User: My target is a transferase from Gammaproteobacteria, possibly just one domain of it, and my binder is a nanobody.

Target sequence: MRGFVNFLIRKIKKDPDYKLDEDISLIALLEILFRRFFALLNGVFRQLLLLRKPGFWFISRGVSLLASSKLEVNGVVTIGKNVTLDAMSKNGIRLGSNITIPDNCFFRCTGVISDIGEGLIVGDNTGFGHNNFINAQGGVVIGCDVIIGPYVNILAENHNFGDSTIPIRKQGVTRKGIIIESDVWIGAGVSILDGVKIGKGTVIGAGSIVTKSIPEYSIALGNPCKVIKSRK

Starting nanobody: EVQLVESGGGLVQPGRSLTLSCAASGFTVSDYRMGWYRQAPGKQRELVAAILGDLAFYADSVKGRFTISRDNAKNSIYLQMNSLRPEDTALYYCARFGGGFLSDDIDVWGQGTQVTVSS

Predicted complex (target, then binder):
């Protein structure tokens, strides 16, 4: 059984050196394969309901796809349990290939119905963490090969508060957008605020609050997040 | 004052390569979605490539042959055009996207640089 599964995965992934961890029991392996199979069937079913040619969408239960006609995926996607993808925006949600969106992620493009958001673009091979939240009203662009830890918040909208003589709720919002370039690692529990650009190859330490843009190839952490050294 | 100045166009034989450059002034290119458009004789202006952050997007007709890039130190974007074909003959424009962060609206155009692919 293990030999056959190793053979199949090597062929599918085109990775001749792939080997299952020998500590995985046969029963656990069968359970994993069974779940993947039904997620693929659910993905096929949901795509057919959208009148589209089925791709390799592995969709777990409890997934909400809002404004799904504006959801584009250029390849393989894996979507965990209780994920919400709200693509109601000018530009929808556009995903590359080999994207993983684990359990309890909430990607929101709708702001208010009278002023919908800009949307979300994600490059290839990017992995999200559990319970990630994205507010993409101002637009969020995430590059390729990005690693995002659990409980990360990406908040592309900011309330204005400069006039202390009127309520904040009456001062409107700013929507500058957020860019996370390729090959970035974002630690668990990070919050990224509107207008931030995180440069290529940067590492953001867990629990950081990123209020200003971070140059490429940086190691940065803290609240507020600050560069502590260069990777170069 | 916001300006885009293209260069690098010219006459080239089919199968050869050209690199177009677009120097920006009055703003930082890395803060905007930037693109290359082209207009062939008798046709509408069309998007060729766009870049936002380090993500690049291409028209189907140029995928695999053209590469858009950005040099933040020179505040410039480039279009590397390989395996040029006669149908690539056009006036090429550098453009800055305006409006919303992901909007397709253009708020700044360059003057254009001519690319002619002919034997």
């Amino acid at each position: 059984m293990r030999g056959f599964v190793n053979f199949l995965i090597r062929k599918i992934k085109k990775d001749p050196d792939y080997k299952l961890d020998e500590d995985i029991s046969l029963i656990a392996l069968l359970e994993i394969l069974f779940r993947r199979f039904f997620a693929l069937l659910n993905g096929v079913f949901r795509q057919l309901l959208l009148l589209r040619k089925p791709g390799f969408w592995f969709i777990s239960r409890g997934v909400s796809l809002l404004a799904s006609s504006k959801l584009e995926v250029n390849g393989v996607v894996t979507i965990g349990k209780n994920v919400t993808l709200d693509a109601m925006s000018k530009n929808g949600i556009r995903l590359g290939s080999n994207i993983t969106i684990p359990d309890n992620c909430f990607f929101r493009c709708t702001g208010v119905i009278s002023d919908i958001g800009e949307g979300l673009i994600v490059g290839d091979n990017t992995g999200f963490g559990h319970n990630n939240f994205i507010n993409a009203q101002g637009g969020v662009v995430i590059g390729c090969d990005v690693i995002i830890g659990p409980y990360v918040n990406i908040l592309a909208e900011n309330h204005n508060f400069g006039d202390s003589t009127i309520p904040i709720r009456k001062q409107g919002v700013t929507r500058k957008g957020i860019i996370i370039e390729s090959d970035v690692w974002i630690g668990a529990g990070v919050s990224i605020l509107d207008g931030v650009k995180i440069g290529k190859g940067t590492v953001i330490g867990a629990g950081s609050i990123v209020t200003k843009s971070i140059p490429e190839y940086s190691i940065a952490l803290g609240n507020p997040c600050k560069v502590i050294k260069s990777r170069k | 004052e916001v300006q885009l100045v293209e260069s690098g166009g010219g006459l080239v034989q089919p199968g050869r390569s050209l690199t177009l450059s677009c120097a920006a002034s009055g703003f930082t290119v890395s803060d905007y979605r930037m693109g290359w458009y082209r207009q062939a004789p008798g046709k509408q202006r069309e998007l060729v490539a766009a870049i936002l952050g380090d993500l690049a997007f291409y028209a189907d007709s140029v995928k695999g042959r053209f590469t858009i890039s950005r040099d933040n130190a020179k505040n410039s974007i480039y279009l590397q055009m390989n395996s040029l074909r006669p149908e690539d003959t056009a006036l090429y424009y550098c453009a800055r996207f305006g409006g919303g962060f992901l909007s397709d609206d253009i708020d700044v155009w360059g003057q254009g640089t001519q690319v002619t692919v002919s034997s």

Where does the nanobody sit?

Model: Every structure and outcome here is a computed prediction, untested by experiment. Numbering runs sequentially along each chain, without an antibody scheme. The target site includes the hydrophobic strand residues I121, V141 and I179. Its loops carry glycines such as G139 and G177, along with the charged E118, K176, E181 and K197.

User: The first trial combines S30Y and L55T. Hypothetically, would they make binding worse or better?

Model: Binder S30, in CDR1, makes a backbone hydrogen bond to target K197, while L55, in CDR2, rests against target G123, V141 and G143. Predicted binding is neither better nor worse, so the start remains the working design. Y30 adds packing and a hydrogen bond to target E181, but T55 touches only V141, and binder L102 loses its backbone hydrogen bonds. Gains and losses may cancel.

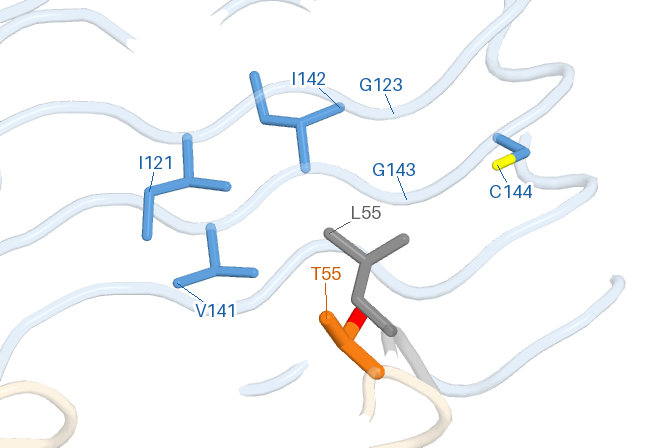
L55T near target G123, V141 and G143, with the old side chain gray, the new one orange and target residues blue. Only one of the repeated predictions is pictured each time, with dashes for its possible hydrogen bonds; only those that persist from model to model count as bonds in the text.

User: I need something at least as good as the working design. Does R33K with L52V clear that bar?

Model: Binder R33, in CDR1, has no stable target contact, and L52, in CDR2, lies against target V141 and I179. The pair is predicted to surpass the bar, and both substitutions carry forward. V52 keeps the V141 contact, and binder F101 now reaches that residue too. K33 sits near target R94, a like charge and no obvious help. The smaller valine may let neighbouring side chains settle, but neither substitution is tested alone.

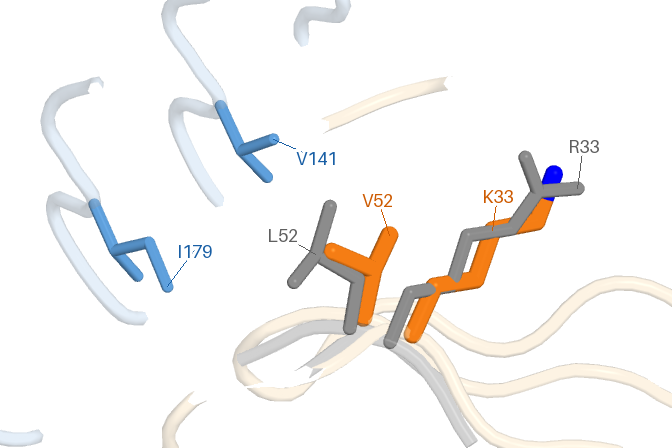
L52V and R33K, shown with target V141 and I179.

User: What happens to affinity when G53P is introduced?

Model: Binder G53, in CDR2, only grazes target I179 and E181. Predicted affinity falls sharply, and glycine stays. No reliable bound arrangement emerges, so there are no new contacts to interpret. Proline restricts the backbone and may forbid a loop shape that glycine allows.

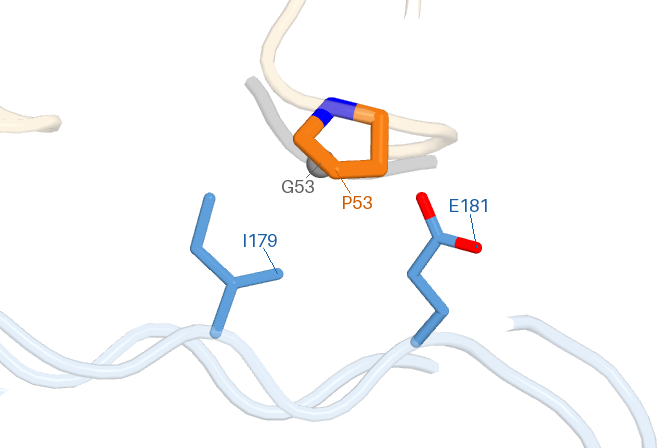
G53P beside target I179 and E181.

User: Does V52L with S103D enhance binding?

Model: Binder V52 contacts target V141, and S103, in CDR3, brushes target N91 and E118. The pair reduces predicted binding and is dropped. Both new residues touch much what the old ones do, so contacts explain little. Aspartate may be repelled by target E118, or leucine may fit less comfortably than valine.

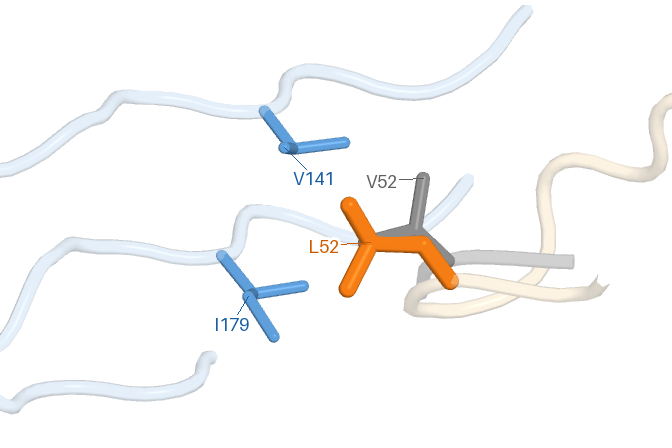
V52L next to target V141 and I179.

User: Would S30Y alone make binding worse or better?

Model: Binder S30 currently hydrogen bonds to target K197. Binding is predicted to be better, and Y30 joins the working design. The tyrosine lies against target E181 and K197 and hydrogen bonds to E181. It probably suits this spot because its ring can cover the carbon stems of charged side chains while its hydroxyl meets a polar tip.

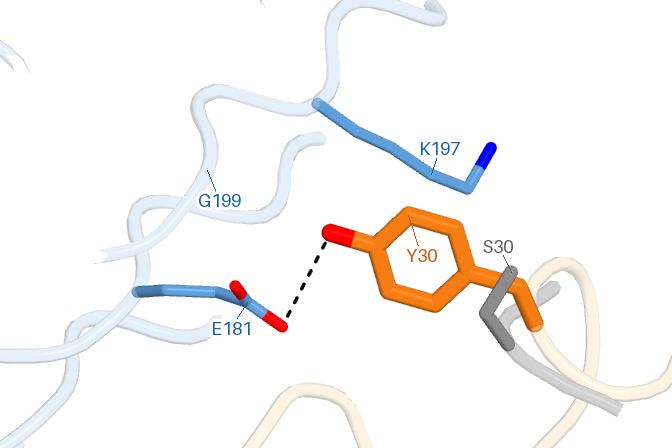
S30Y with target E181, K197 and G199.

User: Does L55T alone at least match the working design?

Model: Binder L55 spans target G123, V141 and G143. The variant falls short in the prediction, so leucine stays. T55 reaches only V141, and contacts gained by binder V52, D54 and F101 apparently do not compensate. This supports the idea that the substitutions in the first trial offset each other.

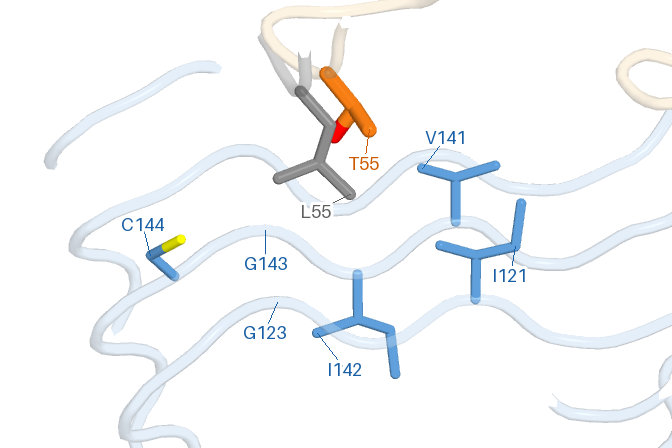
L55T among target G123, V141 and G143.

User: How does affinity respond to D54E with F101Y?

Model: Binder D54, in CDR2, hydrogen bonds to target S182 and lies against the like-charged E181. Binder F101, in CDR3, covers target G139, V141, G177 and I179. Computed affinity falls, and neither substitution is kept. E54 preserves the aspartate's contacts, while Y101 trades target G139 and V141 for contacts that include hydrogen bonds to the K176 and G195 backbones. Binder V52 and L55 lose some packing, so a disturbed CDR2 may outweigh the new bonds.

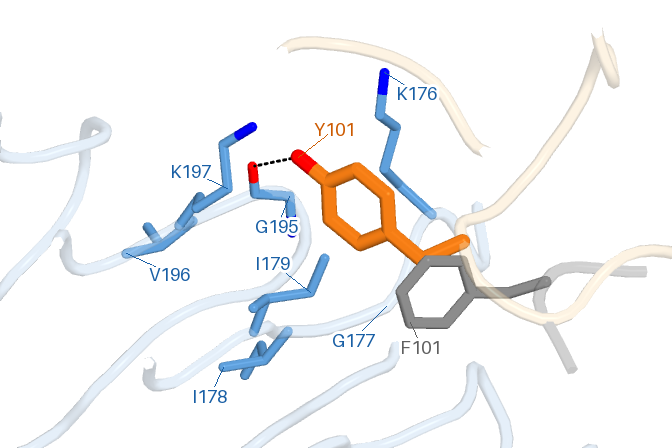
F101Y with target K176, G177, I179 and G195.

User: Is binding enhanced by D31E with G99Y?

Model: Binder D31, in CDR1, forms a salt bridge with target K197, and G99, in CDR3, skims target K90 and E118. Modelled binding is reduced, so the working design stands. E31 loses the salt bridge, and Y99 scarcely reaches target E118 and R175. The lost charge pairing is a plausible cause, though the added bulk at 99 could contribute.

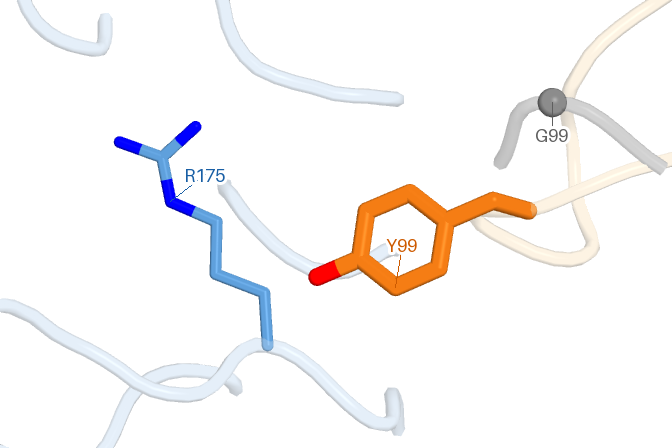
G99Y near target R175.

User: Would pairing G99S with F101Y be worse or better for binding?

Model: Binder G99 has only glancing contacts, while F101 covers the patch around target G177 and I179. Predicted binding is about the same, and the pair is not adopted. S99 makes a backbone hydrogen bond to target K176, and Y101 again bonds to target K176 and G195. Extra hydrogen bonds may bring little because polar groups must give up water to form them.

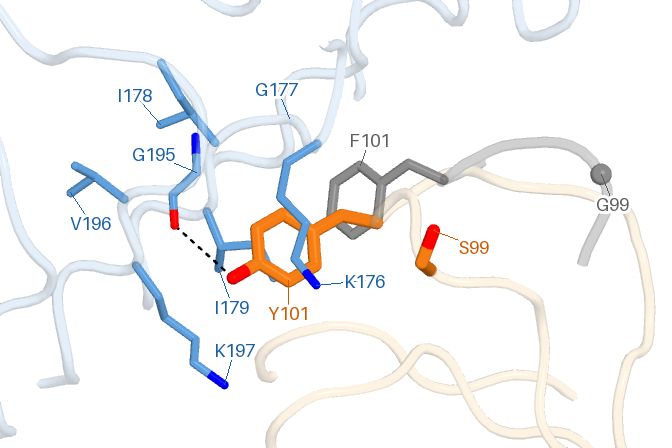
F101Y and G99S, shown with target K176, I179 and G195.

User: Does Y30E with L102Y hold up against the working design?

Model: Binder Y30 engages target E181 and K197. Binder L102, in CDR3, nestles among target N91, E118, G119, I121 and G139, with a backbone hydrogen bond to N91. The variant is predicted to fall far short and is discarded. E30 forms a salt bridge with target K197, but gives up E181, and binder D31 loses its own bridge. Y102 shifts away from target N91 toward V140 and V141. Swapping one salt bridge for another probably gains little, while the larger ring may fit poorly.

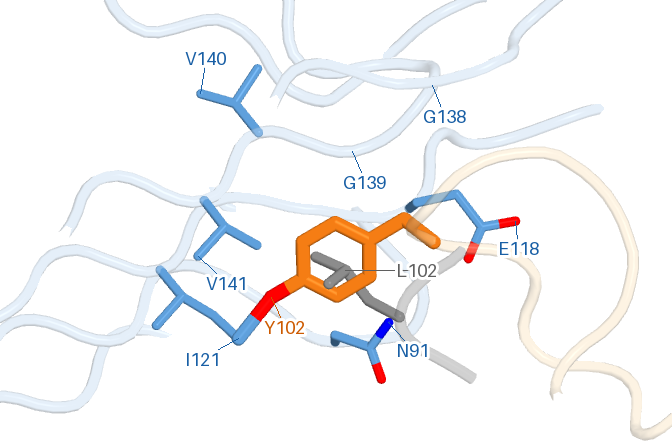
L102Y with target N91, E118, I121 and V141.

User: What happens to affinity with D54E and L102G?

Model: Binder D54 bonds to target S182, and L102 fills the space by target I121 and G139. Expected affinity drops steeply, so both original residues stay. The nanobody cannot be placed with confidence. Removing leucine's hydrophobic side chain is a likely cause, although D54E may share the blame.

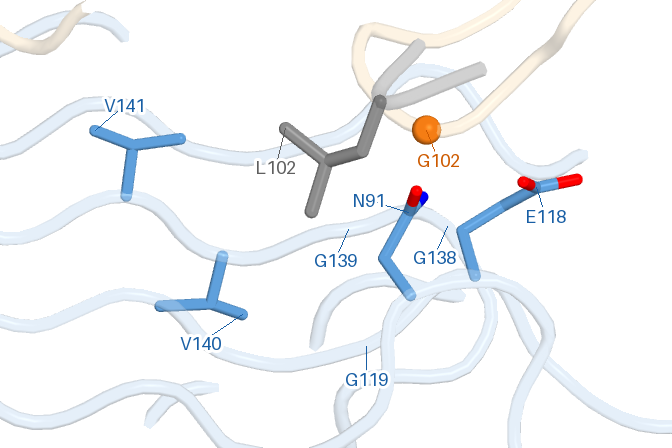
L102G beside target N91, E118, G119 and G139.

User: Does G99E enhance binding?

Model: Binder G99 lightly touches target K90 and E118. The substitution reduces predicted binding and is left out. E99 finds no lasting partner, and binder F101 adds a contact with target I178. The contacts do not explain the decline.

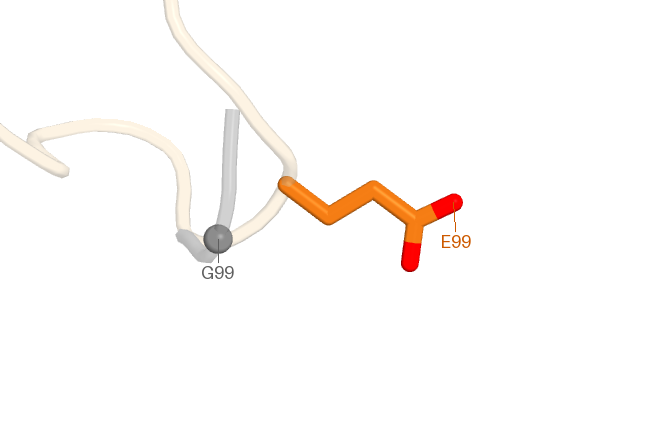
G99E, with no target residue close enough to draw.

User: Would L102Y by itself make binding worse or better?

Model: Binder L102 contacts target N91, E118, G119, I121 and G139. The prediction is worse, so leucine remains. Y102 keeps target N91 and I121 and reaches R94, but leaves the others, and binder F57 loses its hold on I121. Branched leucine seems to fit here better than a long, flat ring. The decline is milder than with Y30E included, suggesting that Y30E carries its own cost.

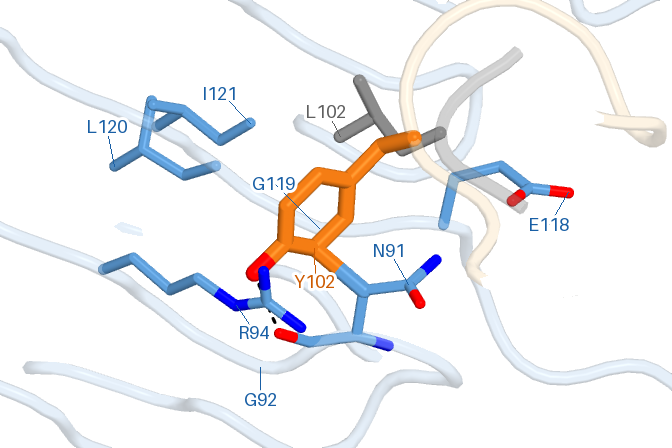
L102Y near target N91, R94 and I121.

User: Does L55T with F101V clear the bar set by the working design?

Model: Binder L55 touches target G123, V141 and G143, and F101 touches target G139, V141, G177 and I179. The pair surpasses that bar in predicted binding, and both substitutions carry forward. T55 contacts only V141. V101 retains target G139, G177 and I179 and adds a hydrogen bond between its backbone and that of target K176, although binder D31 and R70 lose their salt bridges. Since L55T alone does worse on the same background, F101V makes the difference here. Its compact side chain may sit more easily against the target backbone.

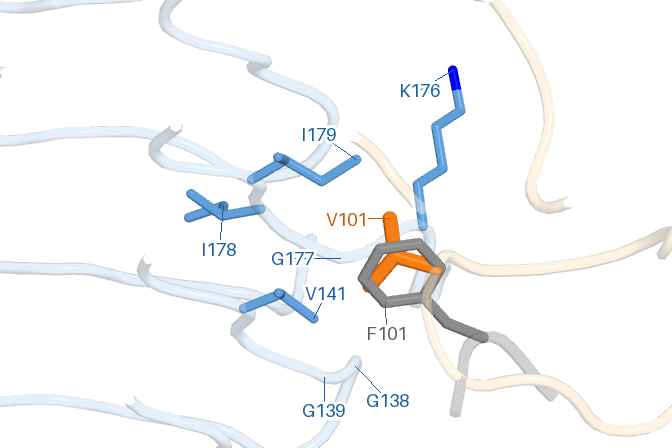
F101V with target G139, K176, G177 and I179.

User: What do Y30S and V101F together do to affinity?

Model: Binder Y30 lies against target E181 and K197, and V101 rests on target G139, G177 and I179 while bonding to K176. Predicted affinity falls a long way, so neither reversal is kept. S30 retains only the backbone bond to target K197. F101 keeps the K176 bond, and binder R70 regains its salt bridge to target E181, so those bonds are evidently not enough. Side-chain fit probably matters at both positions, as earlier trials suggest.

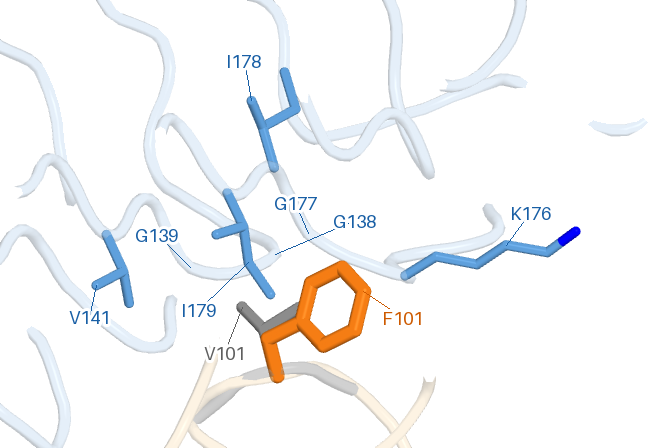
V101F beside target K176, G177, I178 and I179.

User: Does G99E enhance binding in this newer working design?

Model: Binder G99 now has no persistent target contact. Computed binding is essentially unaltered, and glycine stays. E99 also finds no partner, while binder R70 regains its salt bridge and L102 loses target G119. The cost of this substitution appears to depend on the surrounding sequence.

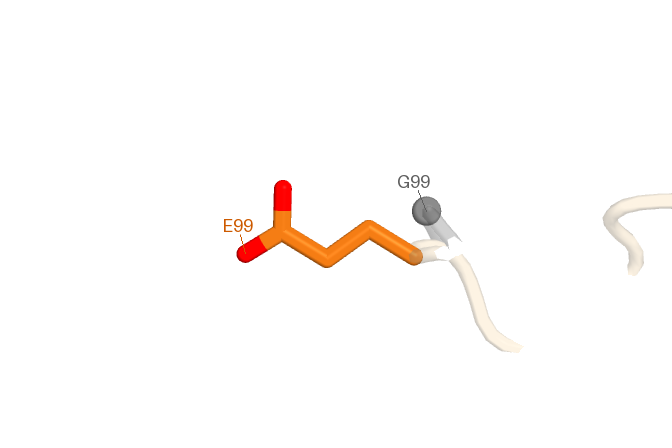
G99E, with no target residue within drawing range.

User: Hypothetically, would T55F with L102Y make binding worse or better?

Model: Binder T55 touches target V141, and L102 lies against target E118, G119, I121, G139 and V141. Predicted binding is far worse, and the pair is rejected. No dependable complex emerges. Two large rings may crowd the same patch, though this trial cannot show what T55F does alone.

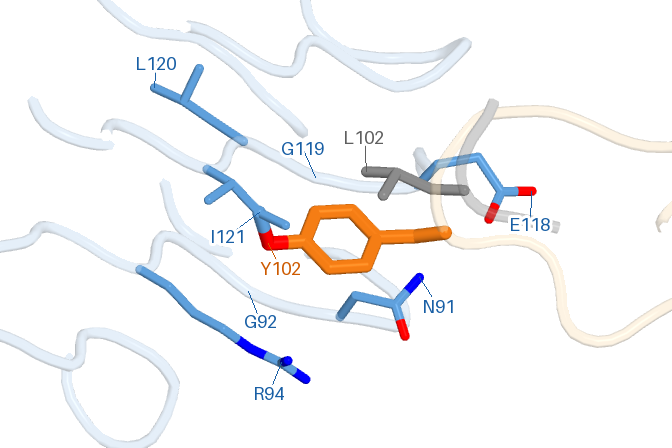
L102Y with target N91, R94, E118 and I121.

User: Which design is best overall?

Model: It carries S30Y, R33K, L52V, L55T and F101V. It is predicted to bind far better than the start, with moderate confidence in the modelled interface.

Final nanobody: EVQLVESGGGLVQPGRSLTLSCAASGFTVYDYKMGWYRQAPGKQRELVAAIVGDTAFYADSVKGRFTISRDNAKNSIYLQMNSLRPEDTALYYCARFGGGVLSDDIDVWGQGTQVTVSS

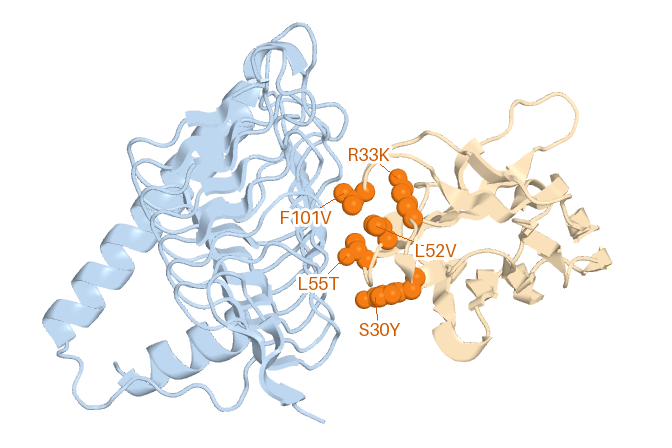
The whole final complex, with the target pale blue, the binder pale orange and side chains that differ from the start as orange spheres.

User: What does this target want from a binder?

Model: The predictions favor modestly sized, branched side chains over the target's hydrophobic strands and neighbouring glycines. Binder V101 covers target G177 and I179 and pairs with the K176 backbone, while L102 covers target I121, G139 and V141. In CDR2, binder V52 and T55 meet target V141, and F57 meets I121. The case for V52 rests on paired substitutions, and T55 appears in an improvement only alongside V101.

At the polar edge, they favor tyrosine at binder position 30, against target E181 and K197, with binder D54 retained to hydrogen bond to target S182. They argue against proline at binder position 53 and tyrosine at 102, and less directly against glycine at 102 or glutamate at 30. No variant replacing binder G99 brings a gain. Added hydrogen bonds or salt bridges do not reliably improve predicted binding, so the fit of the side chain appears to be the better guide.